The target is an orphan protein from Shewanella, possibly just one domain of it: MMKNDINTVLIPKLISTAHKLRLGQEADGSSDFGECIVLITTILPELQNTKAMMTLFRHMLATQERHDWLALADCLEYELPLQLQQQATDQI

The starting binder is a nanobody, numbered sequentially rather than by an antibody scheme: QLQLVESGGGLVQAGGSLRLSCTASGSDVQMGWFRQGPGKEREFVAVIVSFLGETYYVDSVKGRFTISRDNAKNTLYLQMNSLKSEDTAVYYCAAVRYSNLEYKYWGKGTRVTVSS

Backbone model:
């Protein structure tokens, strides 16, 4: 159940958010990133390696704080989906 | 259906304080605060990870706003201190059920106006 929601709901939203940031849609991308934060925090208690996820999460917040939108987009599109898929696989 | 009821908004002078509340009609939800200022997009304000107790804030409110949650009452709070005119917005509570990530539930919002 959680693996399916990660692949069908969360990851597509992460990628969409990243694309808005790459296209220079910073206001929309930042709003969508805020929604992504709430979604990620919803699943944190169910993840096997919360330490790794929290480390990546802090990194993403640092990129947002310094307005490094392309670095944030890379996290959302590549690094975070990879981590989520690895942890979902471990639970099966 | 999950229902969210915000309260505590109003008119306050700059430098003042307000406390917002959001009560969810159901359990097993993760909640956060958002706001939309005049002519602006809705933006993230704060979230608390109720299991871990960690909090995350947008930079513009760090040190001034405090998010907290009473799990027994299913109520999310936002203590807003040292309010500035730039904090004028409609504040929204949002929730996501742990069982279904596709649904985000939004309250109707509570208006905060900060006057000089």
């Amino acid at each position: 159940m959680m693996k399916n929601d990660i692949n069908t709901v969360l990851i597509p939203k992460l990628i969409s958010t990243a694309h808005k940031l790459r296209l220079g849609q910073e206001a929309d991308g930042s709003s969508d990133f805020g929604e992504c934060i709430v979604l990620i925090t919803t699943i944190l208690p169910e993840l096997q390696n919360t330490k790794a996820m929290m480390t990546l999460f802090r990194h993403m917040l640092a990129t947002q704080e310094r307005h490094d939108w392309l670095a944030l987009a890379d996290c959302l599109e590549y690094e975070l989906p990879l981590q989520l898929q690895q942890q979902a696989t471990d639970q099966i | 259906q999950l229902q969210l009821v915000e309260s505590g908004g109003g008119l306050v002078q700059a430098g003042g304080s307000l406390r917002l509340s959001c009560t969810a009609s159901g359990s097993d939800v993760q909640m956060g605060w958002f706001r939309q200022g005049p002519g602006k997009e809705r933006e993230f304000v704060a979230v608390i990870v109720s299991f871990l107790g960690e909090t995350y804030y947008v930079d513009s409110v760090k040190g001034r706003f405090t998010i907290s949650r009473d799990n027994a009452k299913n109520t999310l709070y936002l203590q807003m201190n040292s309010l500035k005119s730039e904090d004028t917005a409609v504040y929204y509570c949002a929730a996501v059920r742990y069982s279904n990530l596709e649904y985000k539930y939004w309250g109707k919002g509570t208006r905060v106006t900060v006057s000089s």

Every structure and effect on binding here is a prediction model's educated guess, not a measurement.

## Variant 1: V49I

Problem: Is it true that V49I would leave predicted binding unaffected?

Solution: No, predicted binding rises sharply. The binder's Val49 rests against target Thr41, while isoleucine, one carbon larger, reaches target Ile37 and Leu61. This hydrophobic pairing probably outweighs the loss of a contact between binder Phe51 and target Pro45. The variant becomes the current lead.

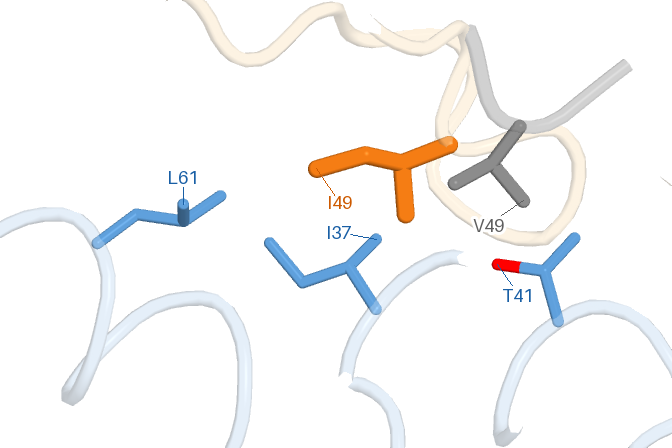
V49I beside target Ile37, Thr41 and Leu61, with the old side chain gray, the new one orange and target residues blue. In every panel, a dashed line is a polar contact in that particular model; the text follows the consensus of the predictions, so the two can differ.

## Variant 2: V47L, S50F and Y56H

Problem: Do V47L, S50F and Y56H together weaken the modelled interaction?

Solution: Yes, they weaken it severely in the model, which can no longer place the binder reliably. In the current lead, Val47 packs against target Ile37 and Val38, and Ser50 grazes Thr41. Binder Tyr56 hydrogen-bonds to the target's Ser30 backbone and lies against Phe33, Gly34, Ile37 and Gln64. Either crowding or the loss of tyrosine could be responsible, and none of the changes is kept.

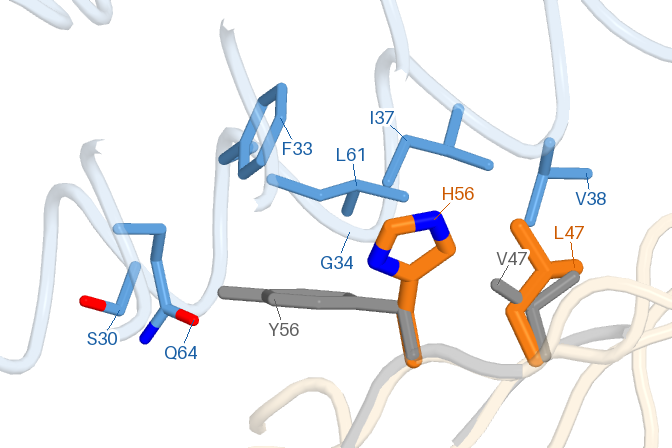
Y56H and V47L, overlaid on the earlier pose, near target Ser30, Phe33, Ile37 and Val38.

## Variant 3: E54F

Problem: In which direction does predicted affinity move with E54F?

Solution: Downward. Binder Glu54 forms a salt bridge with target Arg58, which phenylalanine trades for packing against Arg58 and Leu61. Its neighbors adjust too: binder Ile49 swaps target Leu61 for Thr41, and binder Phe51 and Leu52 lose target Met54 and Arg58, respectively. In this setting, the new contacts apparently fail to cover the losses, so Glu54 stays.

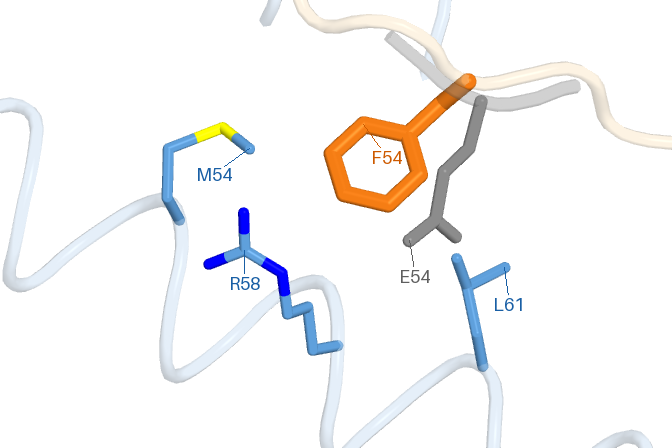
E54F with target Met54, Arg58 and Leu61.

## Variant 4: Y98A

Problem: Predict the direction in which Y98A shifts affinity.

Solution: Downward; affinity is expected to drop steeply. In the current lead, Tyr98 lies against the target's Met2, Ile43 and Glu46. Alanine removes the whole ring, and no dependable binding arrangement emerges, suggesting that this broad side chain helps seat the binder. Tyr98 is retained.

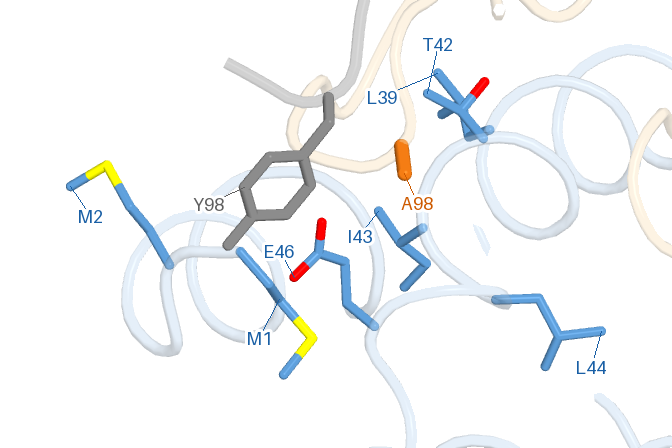
Y98A, overlaid on the earlier pose, near target Met2, Ile43 and Glu46.

## Variant 5: F51L, Y98L and K104E

Problem: Is the combined effect of F51L, Y98L and K104E on computed affinity positive, negative or null?

Solution: Strongly negative, and the binder's placement becomes uncertain. Its Phe51 had touched target Thr41, Leu44, Met54 and Phe57, and its Lys104 had formed a salt bridge with target Glu35. The variant removes the rings at 51 and 98 and puts a negative charge opposite that glutamate. Any of these could hurt, and all are discarded.

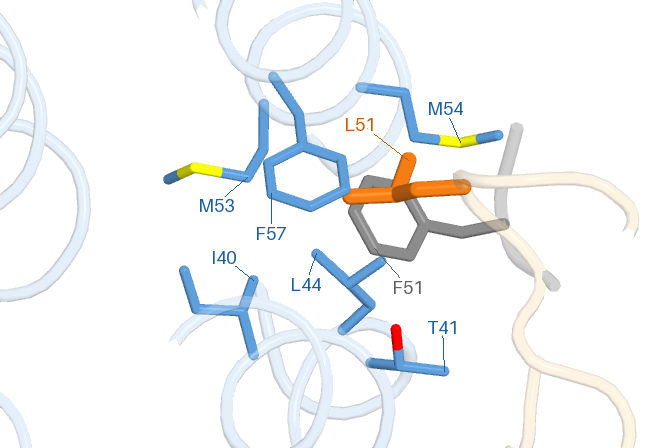
F51L among target Thr41, Leu44, Met54 and Phe57.

## Variant 6: Y56K, Y98R and S99M

Problem: Is it true that Y56K, Y98R and S99M would leave binding unaffected?

Solution: No, predicted binding drops heavily, with no trustworthy model of the complex. Two well-packed binder tyrosines become flexible, charged residues, while Ser99, which only brushes target Asp5, grows larger. Losing the rings is a plausible cause, though the effects cannot be separated. The current lead stands.

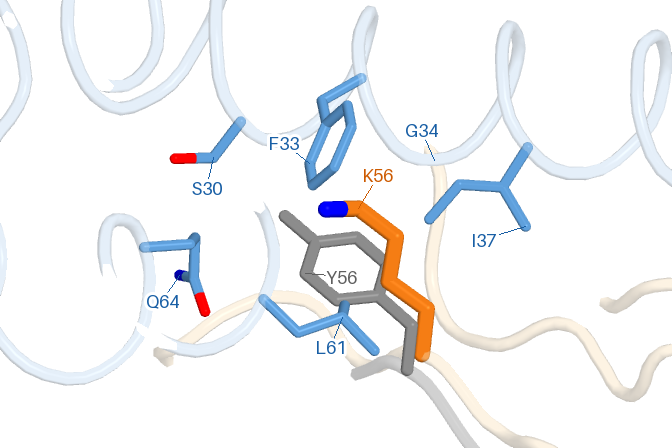
Y56K, overlaid on the earlier pose, near target Ser30, Phe33, Ile37 and Gln64.

## Variant 7: K104N

Problem: Does K104N weaken the interaction with the target?

Solution: Yes, the predicted interaction is far weaker. Asparagine is shorter than lysine and neutral, so it cannot reproduce the salt bridge to target Glu35. This change alone leaves the binder without a convincing position, suggesting that the charge pair matters to the current lead. Lys104 stays.

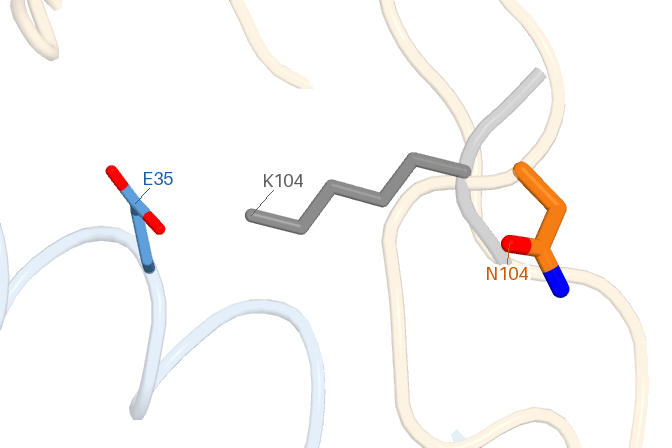
K104N, overlaid on the earlier pose, with target Glu35.

## Variant 8: Y56S

Problem: Which way does modelled affinity move with Y56S?

Solution: Far downward. Serine keeps a hydroxyl but lacks the ring that carries it toward the target's Ser30 backbone and covers Phe33, Gly34 and Ile37. The model cannot settle the binder in place, so a hydroxyl alone seems insufficient. The change is dropped.

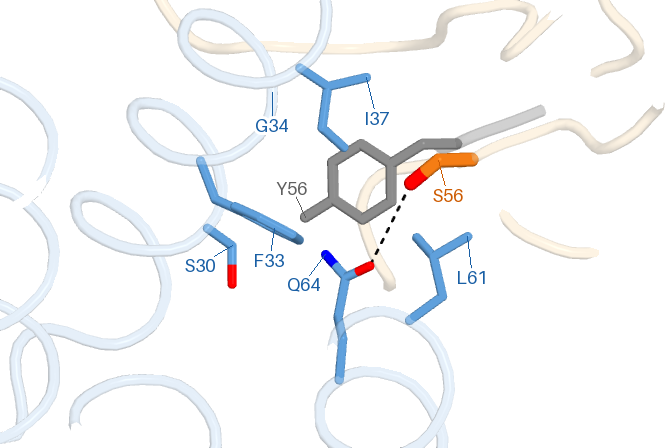
Y56S with target Ser30, Phe33, Gly34 and Ile37.

## Variant 9: Y56I

Problem: Predict how Y56I shifts affinity for the target.

Solution: Downward; predicted affinity drops. Isoleucine gives up the tyrosine's contacts and meets target Phe57 as the binder shifts. Binder Phe34 gains target Gly34 and Val38, while binder Phe44 loses its packing and backbone hydrogen bond with target Ser31. A hydrophobic side chain may allow a partial substitute fit, but the current lead keeps Tyr56.

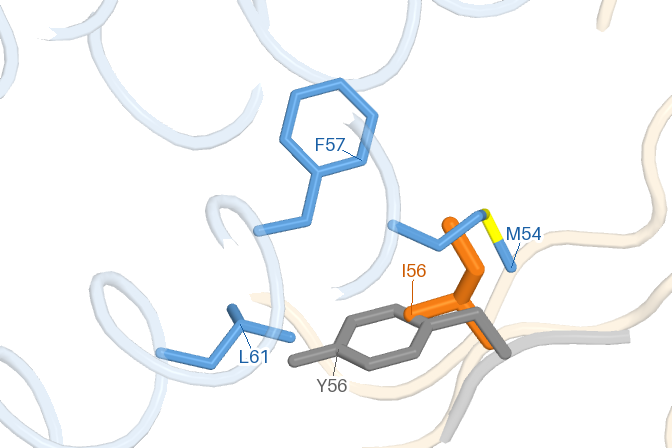
Y56I, with the old binder overlaid on the new pose, near target Met54, Phe57 and Leu61.

## Variant 10: Y56R

Problem: Is the effect of Y56R on predicted affinity positive, negative or null?

Solution: Negative, by a wide margin. Arginine reaches target Ile37 and Leu61 but makes no hydrogen bond to Ser30. Binder Asp59 also loses its hydrogen bond to target Gln64, and binder Tyr98 leaves target Ile43. A charged chain is probably a poor stand-in for a ring on this largely nonpolar patch, and it is not kept.

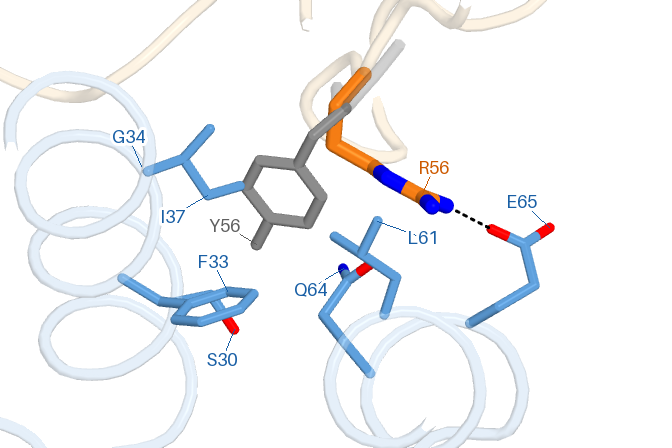
Y56R with target Ser30, Ile37, Leu61 and Gln64.

## Variant 11: F51H

Problem: Is it true that F51H would leave binding unaffected?

Solution: No, computed binding falls. Binder Phe51 nestles among target Thr41, Leu44, Met54 and Phe57, whereas histidine finds no lasting contact. Binder Ile49 also slips from target Ile37 and Leu61 to Thr41. The more polar ring likely suits this greasy surface less well, so Phe51 remains.

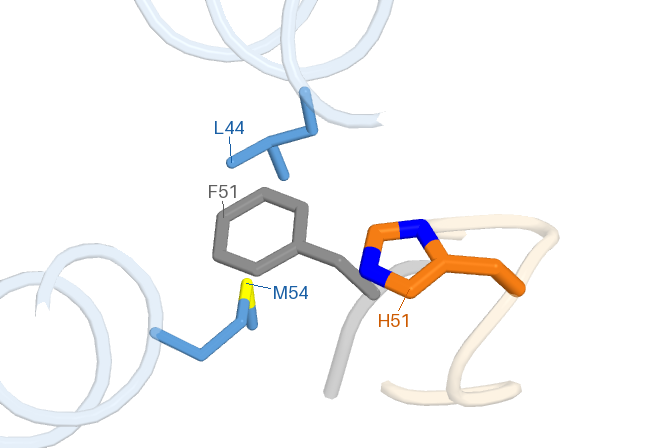
F51H, with the old binder overlaid on the new pose, near target Leu44 and Met54.

## Variant 12: I49V, E54F and Y103F

Problem: Do I49V, E54F and Y103F together weaken the interaction?

Solution: No, the predicted interaction tightens, and this becomes the current lead. Binder position 49 returns to valine, exchanging target Ile37 and Leu61 for Thr41. Binder Phe54 forfeits the salt bridge but spreads across target Met54, Phe57, Arg58 and Leu61. Where binder Tyr103 had no stable partner, Phe103 meets target Glu35, Val38 and Leu39.

E54F alone was unfavorable, so context matters. The smaller Val49 may leave room for the ring, or Phe103 may supply the gain; this variant cannot tell us which.

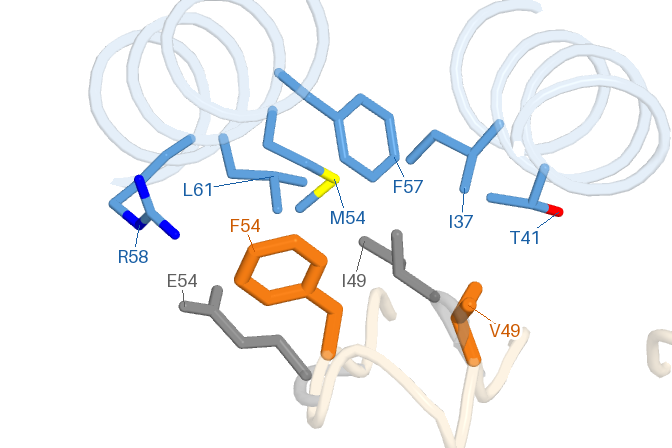
E54F and I49V with target Ile37, Thr41, Met54, Phe57, Arg58 and Leu61.

## Variant 13: Y56S

Problem: In which direction does predicted affinity move when Y56S is made in this new lead?

Solution: Steeply downward again. Binder Tyr56 still bonds to the target's Ser30 backbone, and its packing now includes Leu61. With serine, no reliable complex appears, so the recent changes evidently do not make the tyrosine dispensable. The current lead holds.

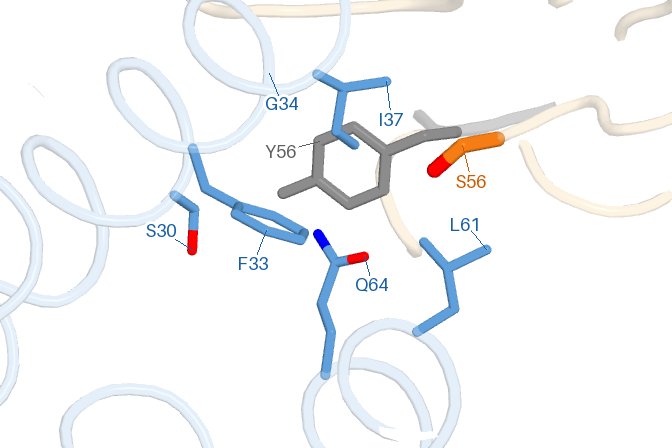
Y56S with target Ser30, Phe33, Ile37, Leu61 and Gln64.

## Variant 14: Q30T, L52V and V96T

Problem: Predict the direction in which Q30T, L52V and V96T shift affinity.

Solution: Downward; a large drop is expected. Binder Thr30 hydrogen-bonds to target Thr42 instead of Thr41, and binder Val52 keeps the contact with target Met54. Binder Thr96 retains target Thr42 but loses Val38 and Leu39. Putting a hydroxyl beside those hydrophobic residues may be costly, although V96T is not tested alone. All three changes are set aside.

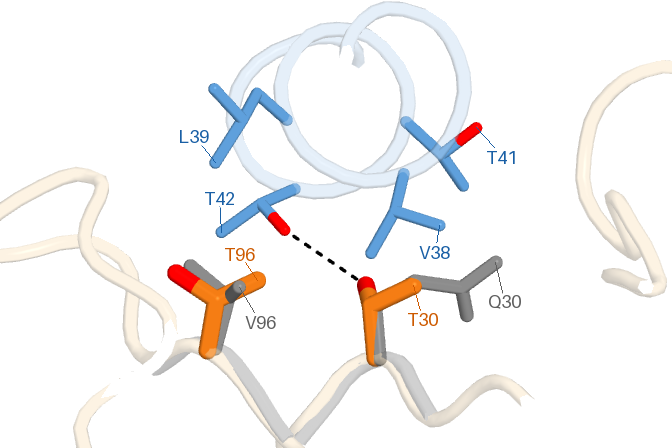
Q30T and V96T with target Val38, Leu39, Thr41 and Thr42.

## Variant 15: F54L

Problem: Is the effect of F54L on modelled affinity positive, negative or null?

Solution: Essentially null. Leucine holds on to target Phe57 and Leu61 while letting go of Met54 and Arg58. The retained hydrophobic contacts seem sufficient without an aromatic ring. With no clear gain, the current lead keeps Phe54.

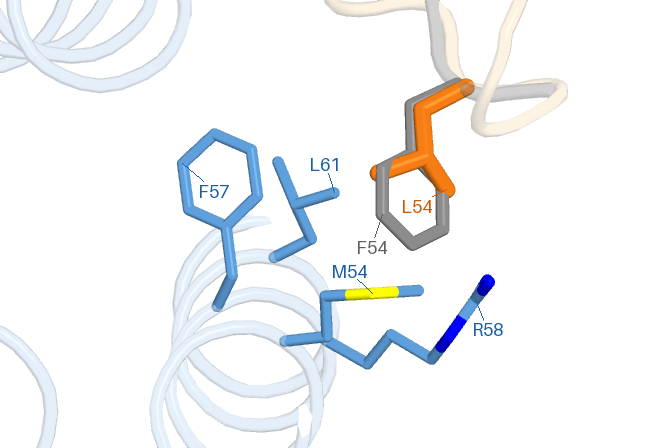
F54L with target Met54, Phe57, Arg58 and Leu61.

## Variant 16: S99G

Problem: Is it true that S99G would leave binding unaffected?

Solution: No, predicted binding rises. Binder Ser99 hardly reaches target Asp5, whereas Gly99 makes a backbone-to-backbone hydrogen bond with target Thr42. The binder's Gln30, Phe51 and Tyr98 also gain packing against target Thr41. Glycine's small size and backbone freedom probably let the loop settle closer. This variant becomes the current lead.

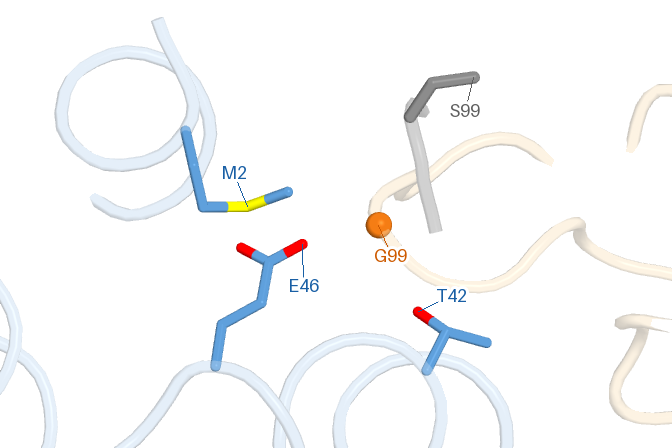
S99G with target Met2, Thr42 and Glu46.

## Variant 17: F54V

Problem: Does F54V weaken the interaction with the target?

Solution: No, the computed interaction is about the same. Binder Phe54 now touches target Ile37, Phe57 and Leu61, and valine keeps only Leu61. As with leucine, a smaller hydrophobic residue appears adequate in this setting, though the contacts do not explain why the lost packing costs so little. Phe54 stays.

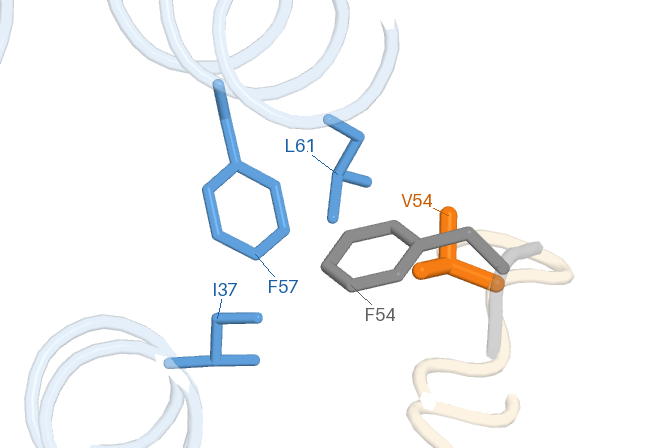
F54V with target Ile37, Phe57 and Leu61.

## The final design

The best design overall is variant 16, which differs from the start by E54F, S99G and Y103F: QLQLVESGGGLVQAGGSLRLSCTASGSDVQMGWFRQGPGKEREFVAVIVSFLGFTYYVDSVKGRFTISRDNAKNTLYLQMNSLKSEDTAVYYCAAVRYGNLEFKYWGKGTRVTVSS

It is predicted to bind far better than the starting nanobody, and its interface is modelled with confidence.

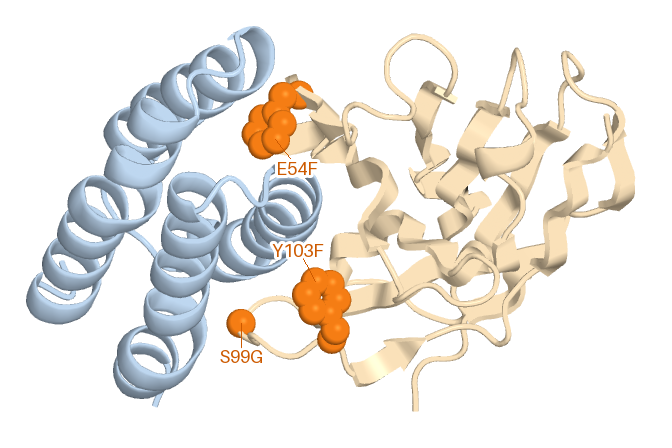
The final complex, with the target pale blue, the binder pale orange and the side chains that differ from the start as orange spheres.

## What this target wants

The predictions favor a binder that covers the target's helices with hydrophobic side chains, supported by well-placed hydrogen bonds. The clearest preference is tyrosine at binder position 56, which both packs around target Ile37 and bonds to the Ser30 backbone. Serine, isoleucine and arginine all fall short there. The binder also does better with Tyr98 than alanine, and with Phe51 than histidine.

Binder Val96 and Phe103 cover target Val38 and Leu39, although the evidence for each comes from combined changes. Glycine is favored at 99, where the backbone meets target Thr42. Positions 49 and 54 appear to depend on context: isoleucine beats valine at 49 alongside Glu54, while designs with Val49 and Phe103 accept phenylalanine, leucine or valine at 54.

The predictions argue against trimming the tyrosines at 56 and 98 or adding polarity to the hydrophobic contacts. They also favor keeping Lys104, whose replacement is very costly in an earlier lead, even though its salt bridge to target Glu35 is not among the final design's contacts.